# Antibody variants against a bacterial helix-turn-helix protein

The target is a bacterial helix-turn-helix protein, or one domain of it: MLISHIGDLIKKSPYKREYIQDYMGVSRNTLSSWCSGKHSPKMEDAHKLADLLEVSIDDLYTYKREE

The starting antibody Fv, with its heavy chain (HC) and light chain (LC) each numbered sequentially: VH: QVQLVQSGAEVKKPGASVKVSCKASGYTFTAYFIHWVRQAPGQGLEWMGRIPPVTGITKYAPRLQDRVTMTRDTSTSTVYMELSSLRSEDTAVYYCARNEQMEGLAYWGQGTTVTVSS VL: DVVMTQSPLSLPVTLGQPASISCKSSQSLDEYLNHPPVHWFQQRPGQSPRRLIYKVSERASGVPDRFSGSGSGTDFTLKISRVEAEDVGVYYCMQAGPDYSTFGQGTRLEIK

A model of the two together, with the target as the first chain:
């Protein structure tokens, strides 16, 4: 399963959520869904978000095998 | 231990280009962005730009964006900064530095002196 | 463009006395930000810059507790409670924006 770290990374970043929404061109609901892991960004958006947060795209998610 | 080791000093004529290398070691190269900062003699620090090692999608200082190109080679853990159409005011020490995920530039290269003279 | 303006540019200090360096941004950093990305660097003579303070007030590893940072909005300050001989050098503030970063012009600290 895919575990989202986007919410934690945004909290550590200097940016307000409203700024990230504007920068990414997404709604509040869309950004919230990325943070909770309910939905994931398209690859282009994932790269853009990682670039803004100055992290590797691999830092946005962890893949874990279900046991 | 984290190290950033830069290429040696360069002497160039106006109108030429210079390409400075920065080899990273002691960490996962793709995990951190690299920034470039220069310092003219007796002057302050000037941010030039930065490169994410995974994507290579750069951002540059507006004053330099038409002359600077940053690239990387993940197979050698090396970033490059190339500055074209050199002028005498480009005479400076050029530094690479590792960005600590919005916590500033903690690890710096030793600097590369570039001298532009006729 | 965000301009970071430092004062003073030259700071002669008596050994053991406090020092204070101001850094002002041309634009407020609060509108888009929860935590201003303002960092402070020290450059000793002949050396590469060294990170002192990040995110306004967080001391980097190995930095003595006589160094402290504070500020918000447009006004940021680096303080040294008791200046020592090894503190000679130039101090820079930097703002790290989403599109580009900018440094202040530097403050040269000298022992008088």
């Amino acid at each position: 399963m895919l575990i989202s770290h986007i919410g934690d990374l945004i909290k550590k970043s200097p940016y307000k959520r409203e700024y990230i929404q504007d920068y990414m061109g997404v709604s509040r609901n869309t950004l919230s869904s990325w943070c909770s892991g309910k939905h994931s960004p398209k690859m282009e958006d994932a790269h853009k978000l990682a670039d803004l947060l100055e992290v590797s795209i691999d830092d946005l998610y962890t893949y874990k095998r279900e046991e | 231990q984290v190290q950033l080791v830069q290429s040696g000093a360069e002497v160039k004529k106006p109108g030429a280009s210079v390409k400075v290398s920065c080899k990273a070691s002691g960490y996962t190269f793709t995990a951190y962005f690299i920034h470039w900062v220069r310092q003219a003699p007796g002057q302050g620090l000037e941010w030039m730009g930065r490169i994410p090692p995974v994507t290579g999608i750069t951002k540059y200082a507006p004053r330099l964006q038409d002359r600077v190109t940053m690239t990387r080679d993940t197979s050698t853990s090396t970033v490059y900064m190339e500055l074209s159409s050199l002028r005498s005011e480009d005479t400076a020490v050029y530094y690479c530095a590792r960005n600590e995920q919005m916590e500033g530039l903690a690890y710096w290269g030793q600097g590369t002196t570039v001298t532009v003279s006729s | 463009d965000v301009v970071m303006t430092q004062s003073p540019l030259s700071l002669p200090v008596t050994l053991g006395q406090p020092a204070s360096i101001s850094c002002k941004s041309s634009q407020s950093l609060d509108e888009y930000l929860n935590h201003p990305p303002v960092h402070w660097f020290q450059q000793r003579p002949g050396q590469s810059p060294r990170r002192l303070i990040y995110k306004v007030s967080e001391r980097a590893s190995g930095v003595p507790d006589r160094f402290s940072g504070s500020g918000s909005g447009t006004d940021f300050t680096l303080k040294i409670s008791r200046v020592e001989a090894e503190d000679v050098g130039v101090y820079y503030c930097m703002q790290a924006g989403p599109d580009y970063s900018t440094f202040g012009q530097g403050t040269r600290l000298e022992i008088k």

All structures and changes in binding described here come from computation, not from experiment.

## 1. HC Phe33 and Pro52

What happens on mutating HC phenylalanine 33 to aspartate and HC proline 52 to alanine?

Predicted affinity decreases. Neither the starting antibody nor this variant can be placed reliably on the target, so contacts cannot explain the drop or assign it to either mutation. The starting design remains the parent sequence.

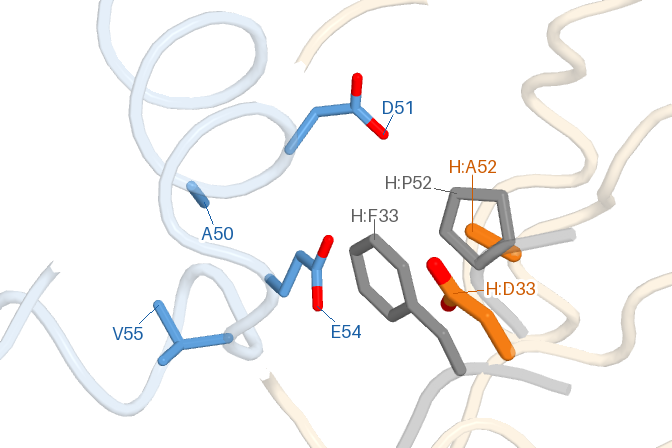
HC phenylalanine 33 to aspartate and proline 52 to alanine, with old side chains in gray, new ones in orange, and target Ala50, Asp51, Glu54 and Val55 in blue. In every panel, a dashed line is a polar contact in that particular model; some don't hold up in repeat predictions, and the text doesn't count them.

## 2. HC Met102

How does HC methionine 102 to phenylalanine affect binding?

The variant is predicted to bind far better and becomes the parent sequence. A previously uncertain complex now has a well-defined arrangement. Phe102, in CDR-H3, lies against target Ser13, Pro14, Tyr15, Leu53 and Glu54, and its backbone hydrogen-bonds to that glutamate. The broad, rigid ring probably suits this partly hydrophobic patch because it spans two stretches of the target at once.

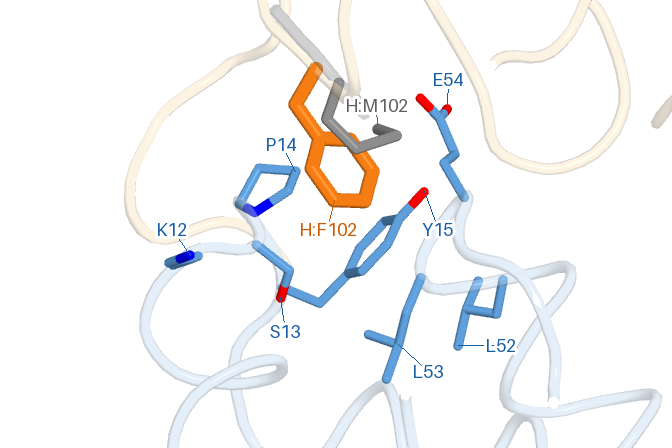
HC methionine 102 to phenylalanine, with target Ser13, Pro14, Tyr15, Leu53 and Glu54.

## 3. HC Asn99

What follows from HC asparagine 99 to tryptophan?

The modelled interaction gets weaker. Like Asn99, the tryptophan hydrogen-bonds to target Glu54, and it adds packing there. However, HC Lys59 loses its salt bridge to target Asp51, and LC Pro37 no longer rests on target Pro14. The extra bulk in CDR-H3 may shift the surrounding interface. Asn99 stays.

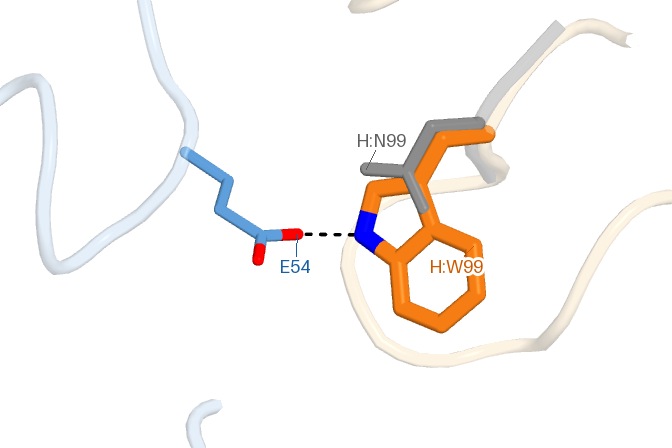
HC asparagine 99 to tryptophan, beside target Glu54.

## 4. HC Phe102

How does HC phenylalanine 102 to leucine fare?

Predicted affinity decreases sharply. Leucine still meets target Pro14, Leu53 and Glu54, but loses Ser13, Tyr15 and the backbone hydrogen bond to Glu54. A new bond from HC His35 to that glutamate does not compensate. Hydrophobicity alone seems insufficient without the ring's reach, and Phe102 is kept.

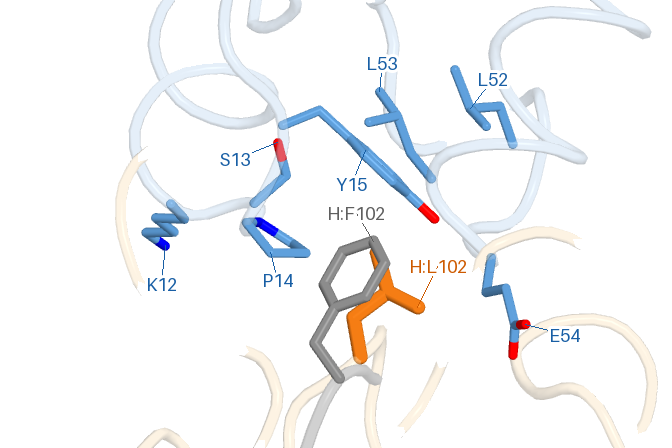
HC phenylalanine 102 to leucine, among target Ser13, Pro14, Tyr15, Leu53 and Glu54.

## 5. HC Phe102 and LC Gly97

What is the effect of HC phenylalanine 102 to methionine together with LC glycine 97 to isoleucine?

The pair is computed to be unfavorable and is dropped. Met102 loses target Tyr15 and the backbone bond to target Glu54, while Ile97 in CDR-L3 only grazes Tyr15, as glycine does. New hydrogen bonds link LC Glu31 to target Lys16 and LC His35 to target Ser13, and LC Pro98 reaches target Tyr19. Losing the ring plausibly outweighs these gains, although the two mutations are not separated here.

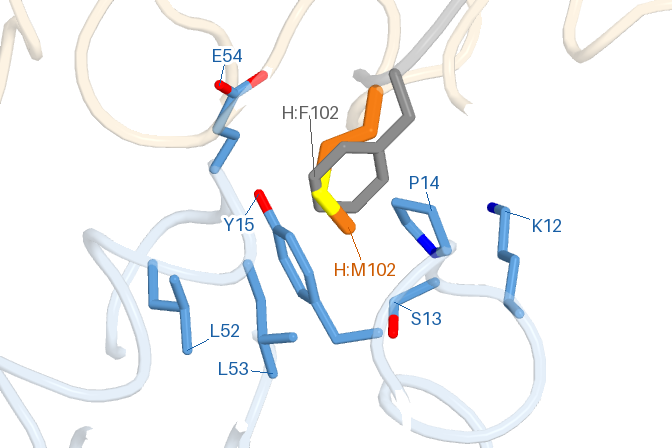
HC phenylalanine 102 to methionine, near target Pro14, Tyr15, Leu53 and Glu54.

## 6. LC Asn34 and Pro98

What do LC asparagine 34 to tyrosine and LC proline 98 to phenylalanine do together?

They are predicted to diminish binding, so neither is kept. In CDR-L1, Tyr34 preserves the backbone-to-backbone hydrogen bond with target Pro14 and the contact with Lys16, and adds Tyr15. Position 98 trades target Tyr15 for Tyr19. The LC Glu31 backbone gains a bond to target Lys16, but the salt bridge from HC Lys59 to target Asp51 disappears. The added rings may fit only at a cost elsewhere.

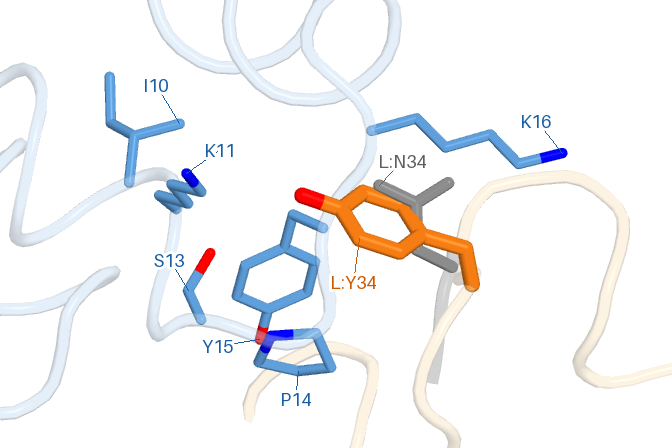
LC asparagine 34 to tyrosine, with target Pro14, Tyr15 and Lys16.

## 7. LC His35 and Pro98

How does binding respond to LC histidine 35 to proline plus LC proline 98 to tyrosine?

The modelled interaction gets much weaker, and the parent sequence stands. In the parent, His35 rests on target Pro14 and Pro98 on target Tyr15, whereas the variant has no dependable placement. Proline restricts the backbone and could distort CDR-L1, while tyrosine could crowd CDR-L3. Either or both may be responsible.

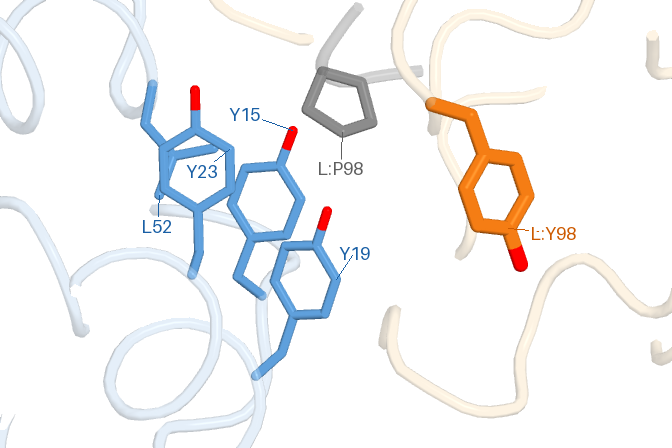
LC proline 98 to tyrosine, with target Tyr15, Tyr19, Tyr23 and Leu52.

## 8. HC Phe102

What results from HC phenylalanine 102 to isoleucine?

This variant is predicted to bind far worse and is set aside. Phenylalanine bridges the target segments around Pro14 and Leu53, but with isoleucine the whole arrangement becomes uncertain. A shorter side chain that branches near the backbone probably cannot cover the same surface, consistent with the leucine result.

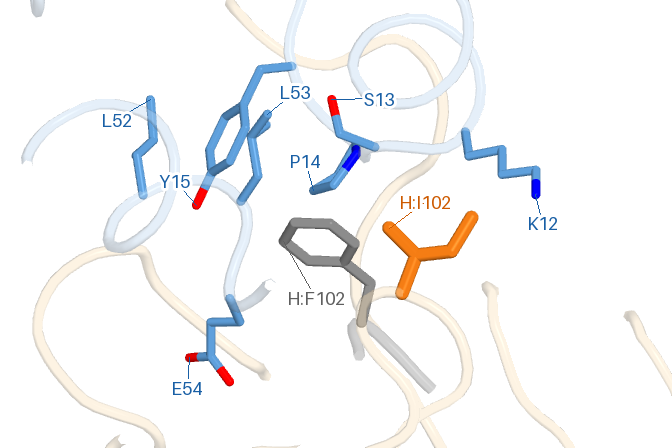
HC phenylalanine 102 to isoleucine, shown with target Pro14, Tyr15, Leu53 and Glu54.

## 9. HC Asn99 and LC Pro37

What changes with HC asparagine 99 to glutamate and LC proline 37 to serine?

Predicted affinity decreases, so both are discarded. Glu99 replaces a hydrogen bond to target Glu54 with a nearby like charge, and Ser37 retains little of proline's contact with target Pro14. HC Arg50 and Lys59 both lose their salt bridges to target Asp51, although HC Thr55 gains a hydrogen bond to it and LC Pro98 meets target Tyr19. Charge repulsion is a likely contributor, but its share is unknown.

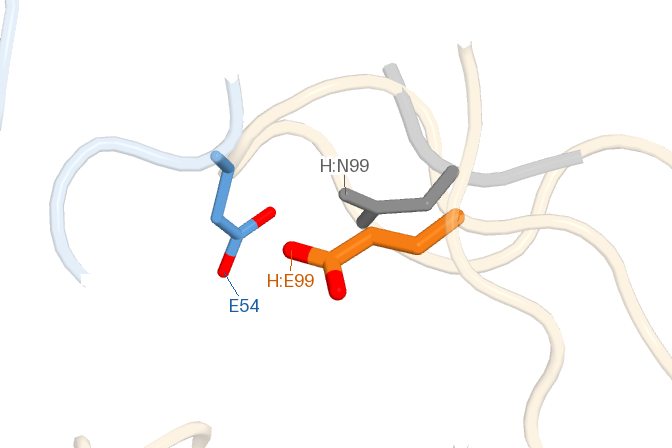
HC asparagine 99 to glutamate, next to target Glu54.

## 10. HC Gln101

How does HC glutamine 101 to leucine compare with the parent sequence?

It is computed to be strongly unfavorable. Gln101, in CDR-H3, lies against target Val55, while the leucine variant cannot be positioned with confidence. That contact does not explain the result, since leucine would ordinarily suit a valine neighbor. Glutamine's polar tip or slimmer shape may matter, and it is retained.

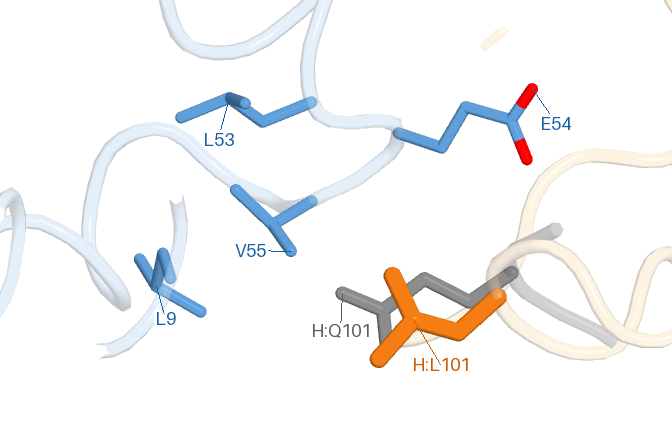
HC glutamine 101 to leucine, with target Leu9, Leu53, Glu54 and Val55.

## 11. HC Phe33 and LC His35

What comes of pairing HC phenylalanine 33 to methionine with LC histidine 35 to isoleucine?

The variant is predicted to bind worse and is not carried forward. Met33, in CDR-H1, keeps the ring's contacts with target Asp51 and Glu54. Ile35 largely withdraws from target Pro14, and neighboring LC Asn34 loses its packing against target Lys16. The visible losses lie in CDR-L1, though a cost from methionine cannot be excluded.

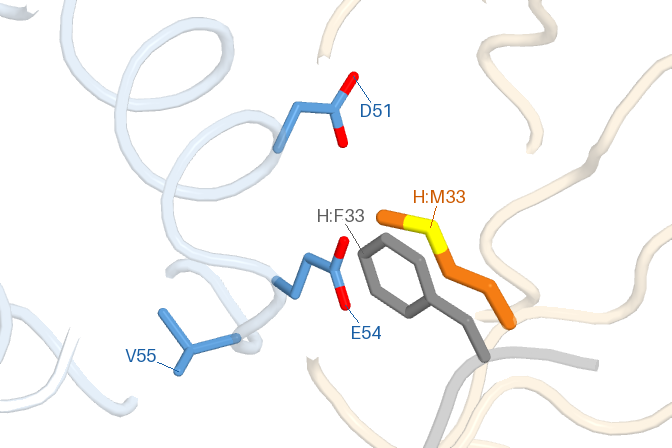
HC phenylalanine 33 to methionine, near target Asp51, Glu54 and Val55.

## 12. LC Pro98

What does LC proline 98 to valine do?

Predicted affinity is essentially unchanged, and Pro98 stays. Valine keeps the contact with target Tyr15 and adds target Tyr19 and Leu52, while LC Asn34 gains a hydrogen bond to the Tyr15 backbone. The extra contacts bring no computed benefit, perhaps because giving up proline's rigidity offsets them.

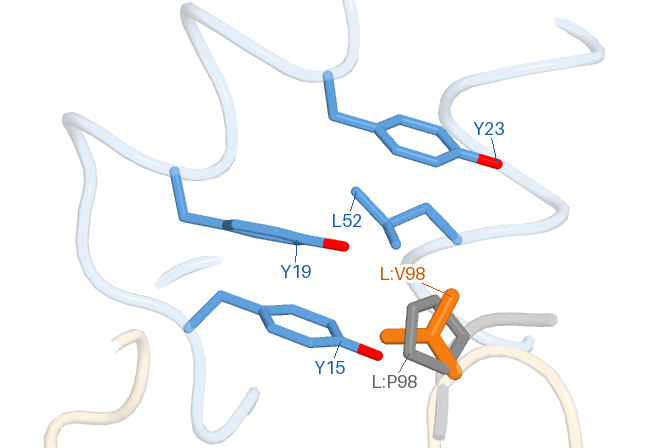
LC proline 98 to valine, among target Tyr15, Tyr19, Tyr23 and Leu52.

## 13. LC Gly97

Where does LC glycine 97 to leucine leave binding?

The modelled interaction gets weaker, so glycine is kept. Gly97 brushes target Tyr15, whereas leucine finds no lasting partner. The LC Glu31 backbone gains a bond to target Lys16 and LC Pro98 reaches target Tyr19, so contacts explain little of the decline. CDR-L3 may need glycine's small size or backbone freedom.

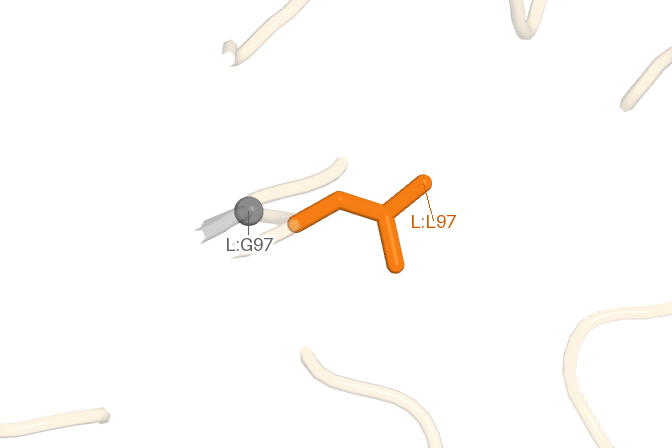
LC glycine 97 to leucine, with no target residue near enough to be drawn.

## 14. LC His35

What is the outcome of LC histidine 35 to tyrosine?

Predicted affinity increases, and Tyr35 joins the parent sequence. Histidine rests against target Pro14. Tyrosine keeps that contact, extends it to Ser13 and hydrogen-bonds to the backbone of target Lys12, although LC Pro37 loses its own contact with Pro14. A longer aromatic side chain with a hydroxyl appears well matched to a loop offering both a proline surface and accessible backbone.

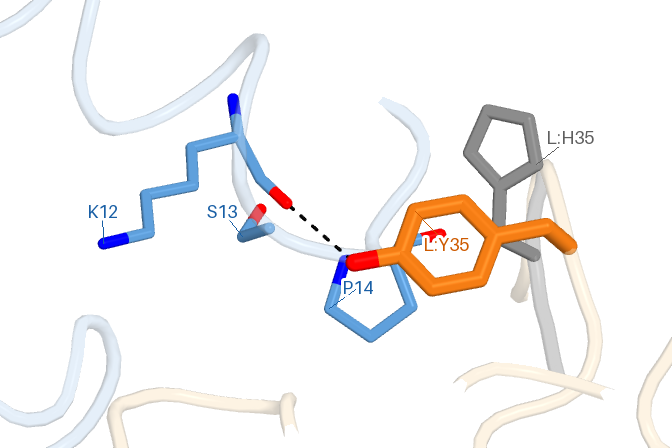
LC histidine 35 to tyrosine, beside target Lys12, Ser13 and Pro14.

## 15. HC Pro52 and Val54

How do HC proline 52 to serine and HC valine 54 to aspartate fare together?

They are predicted to boost binding, and both enter the parent sequence. In CDR-H2, Ser52 remains as marginal to target Asp51 as proline is. Where Val54 only skims target Ser56, Asp54 sits against it and hydrogen-bonds to the backbone of target Ile57. The antibody's own HC Ile57 also gains contact with target Asp51. Aspartate readily accepts bonds from backbone amides, which may explain the gain, but serine could contribute by relaxing the loop.

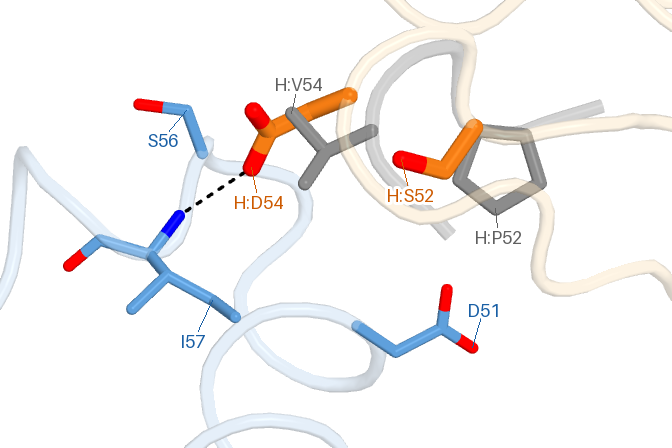
HC valine 54 to aspartate and proline 52 to serine, with target Asp51, Ser56 and Ile57.

## 16. HC Phe102 and LC Asp30

What happens with HC phenylalanine 102 to methionine alongside LC aspartate 30 to tyrosine?

Predicted affinity decreases steeply, and the pair is rejected. Met102 loses target Ser13 and the backbone bond to target Glu54. The Asp30 backbone, in CDR-L1, bonds to target Lys16, but Tyr30 makes no persistent contact. These losses apparently outweigh new links from HC His35 to target Glu54 and from HC Arg50 and Lys59 to target Asp51. Both mutations may contribute.

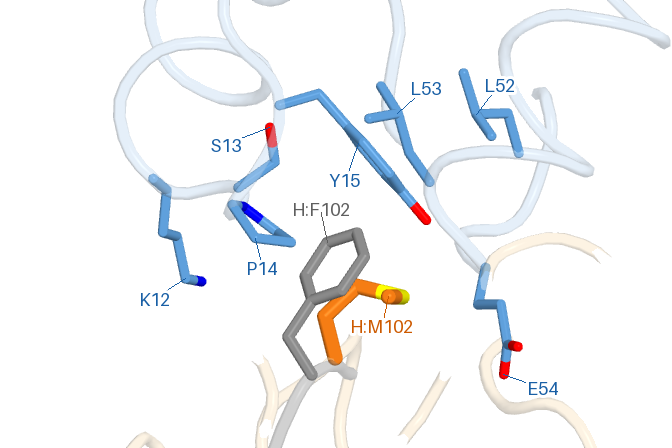
HC phenylalanine 102 to methionine, with target Ser13, Pro14, Tyr15, Leu53 and Glu54.

## 17. HC Arg50 and LC Asn34

What follows from HC arginine 50 to histidine with LC asparagine 34 to glutamine?

The combination is computed to be unfavorable, leaving the parent sequence unchanged. Gln34 keeps the backbone bond with target Pro14, adds bonds to the backbones of target Ile10, Ser13 and Tyr15, and lies along Pro14, Tyr15 and Lys16. In CDR-H2, however, His50 hardly reaches target Asp51, arginine's salt-bridge partner. HC Ile57 also leaves that aspartate, although HC Lys59 gains a bridge to it. Losing arginine's reach and charge may cost more than the new bonds repay, but neither mutation is tested alone.

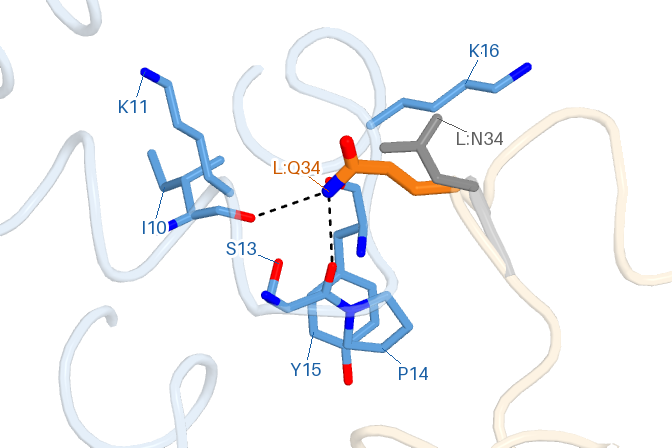
LC asparagine 34 to glutamine, with target Ile10, Ser13, Pro14, Tyr15 and Lys16.

## What the target wants from a binder

The best design is variant 15, predicted to bind far better than the start, with a confidently modelled interface. It carries HC Ser52, Asp54 and Phe102 and LC Tyr35: VH: QVQLVQSGAEVKKPGASVKVSCKASGYTFTAYFIHWVRQAPGQGLEWMGRISPDTGITKYAPRLQDRVTMTRDTSTSTVYMELSSLRSEDTAVYYCARNEQFEGLAYWGQGTTVTVSS VL: DVVMTQSPLSLPVTLGQPASISCKSSQSLDEYLNYPPVHWFQQRPGQSPRRLIYKVSERASGVPDRFSGSGSGTDFTLKISRVEAEDVGVYYCMQAGPDYSTFGQGTRLEIK

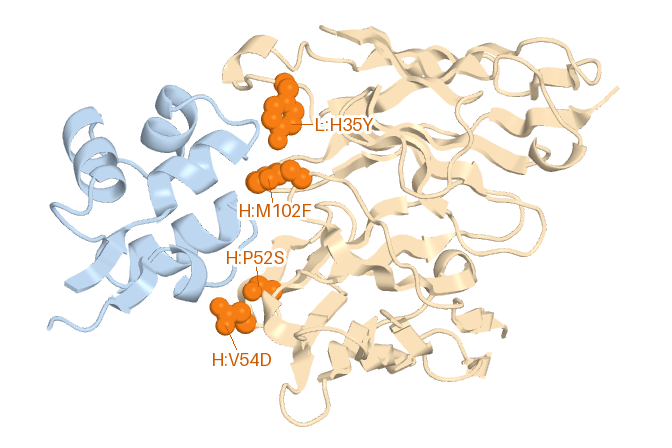
The whole final complex, with the target in pale blue, the antibody in pale orange and the side chains that differ from the start as orange spheres.

Above all, the predictions favor phenylalanine at HC 102, spanning the target's Ser13–Tyr15 loop and Leu53–Glu54. They also favor tyrosine at LC 35, which combines packing on target Pro14 with a bond to the Lys12 backbone. Nearby, LC Asp30, Tyr32 and Asn34 use their backbones to hold target Lys16 or Pro14, while LC Leu33 and Pro98 supply nonpolar surface against target Tyr15. Valine is tolerated at LC 98.

Around the target's acidic residues, the favored partners are a long, positive HC Arg50 for Asp51 and a small, neutral HC Asn99 for Glu54, with HC Phe33 lying against both. HC Ser52 and Asp54 are favored as a pair, with the aspartate reaching the backbone of target Ile57. HC Thr55 and Ile57 cover target His47. Polar side chains complete the interface: HC Gln101 bonds to target Lys12 in this design, and HC Lys59 and LC Asp99 bond to target Tyr23.

The predictions argue against aliphatic residues at HC 102, leucine at HC 101, tryptophan at HC 99 and bulk at LC 97. On the weaker evidence of paired mutations, they also disfavor a negative charge at HC 99, proline or isoleucine at LC 35, and replacing HC Phe33, HC Arg50 or LC Asp30. Extra contacts alone do not ensure stronger predicted binding.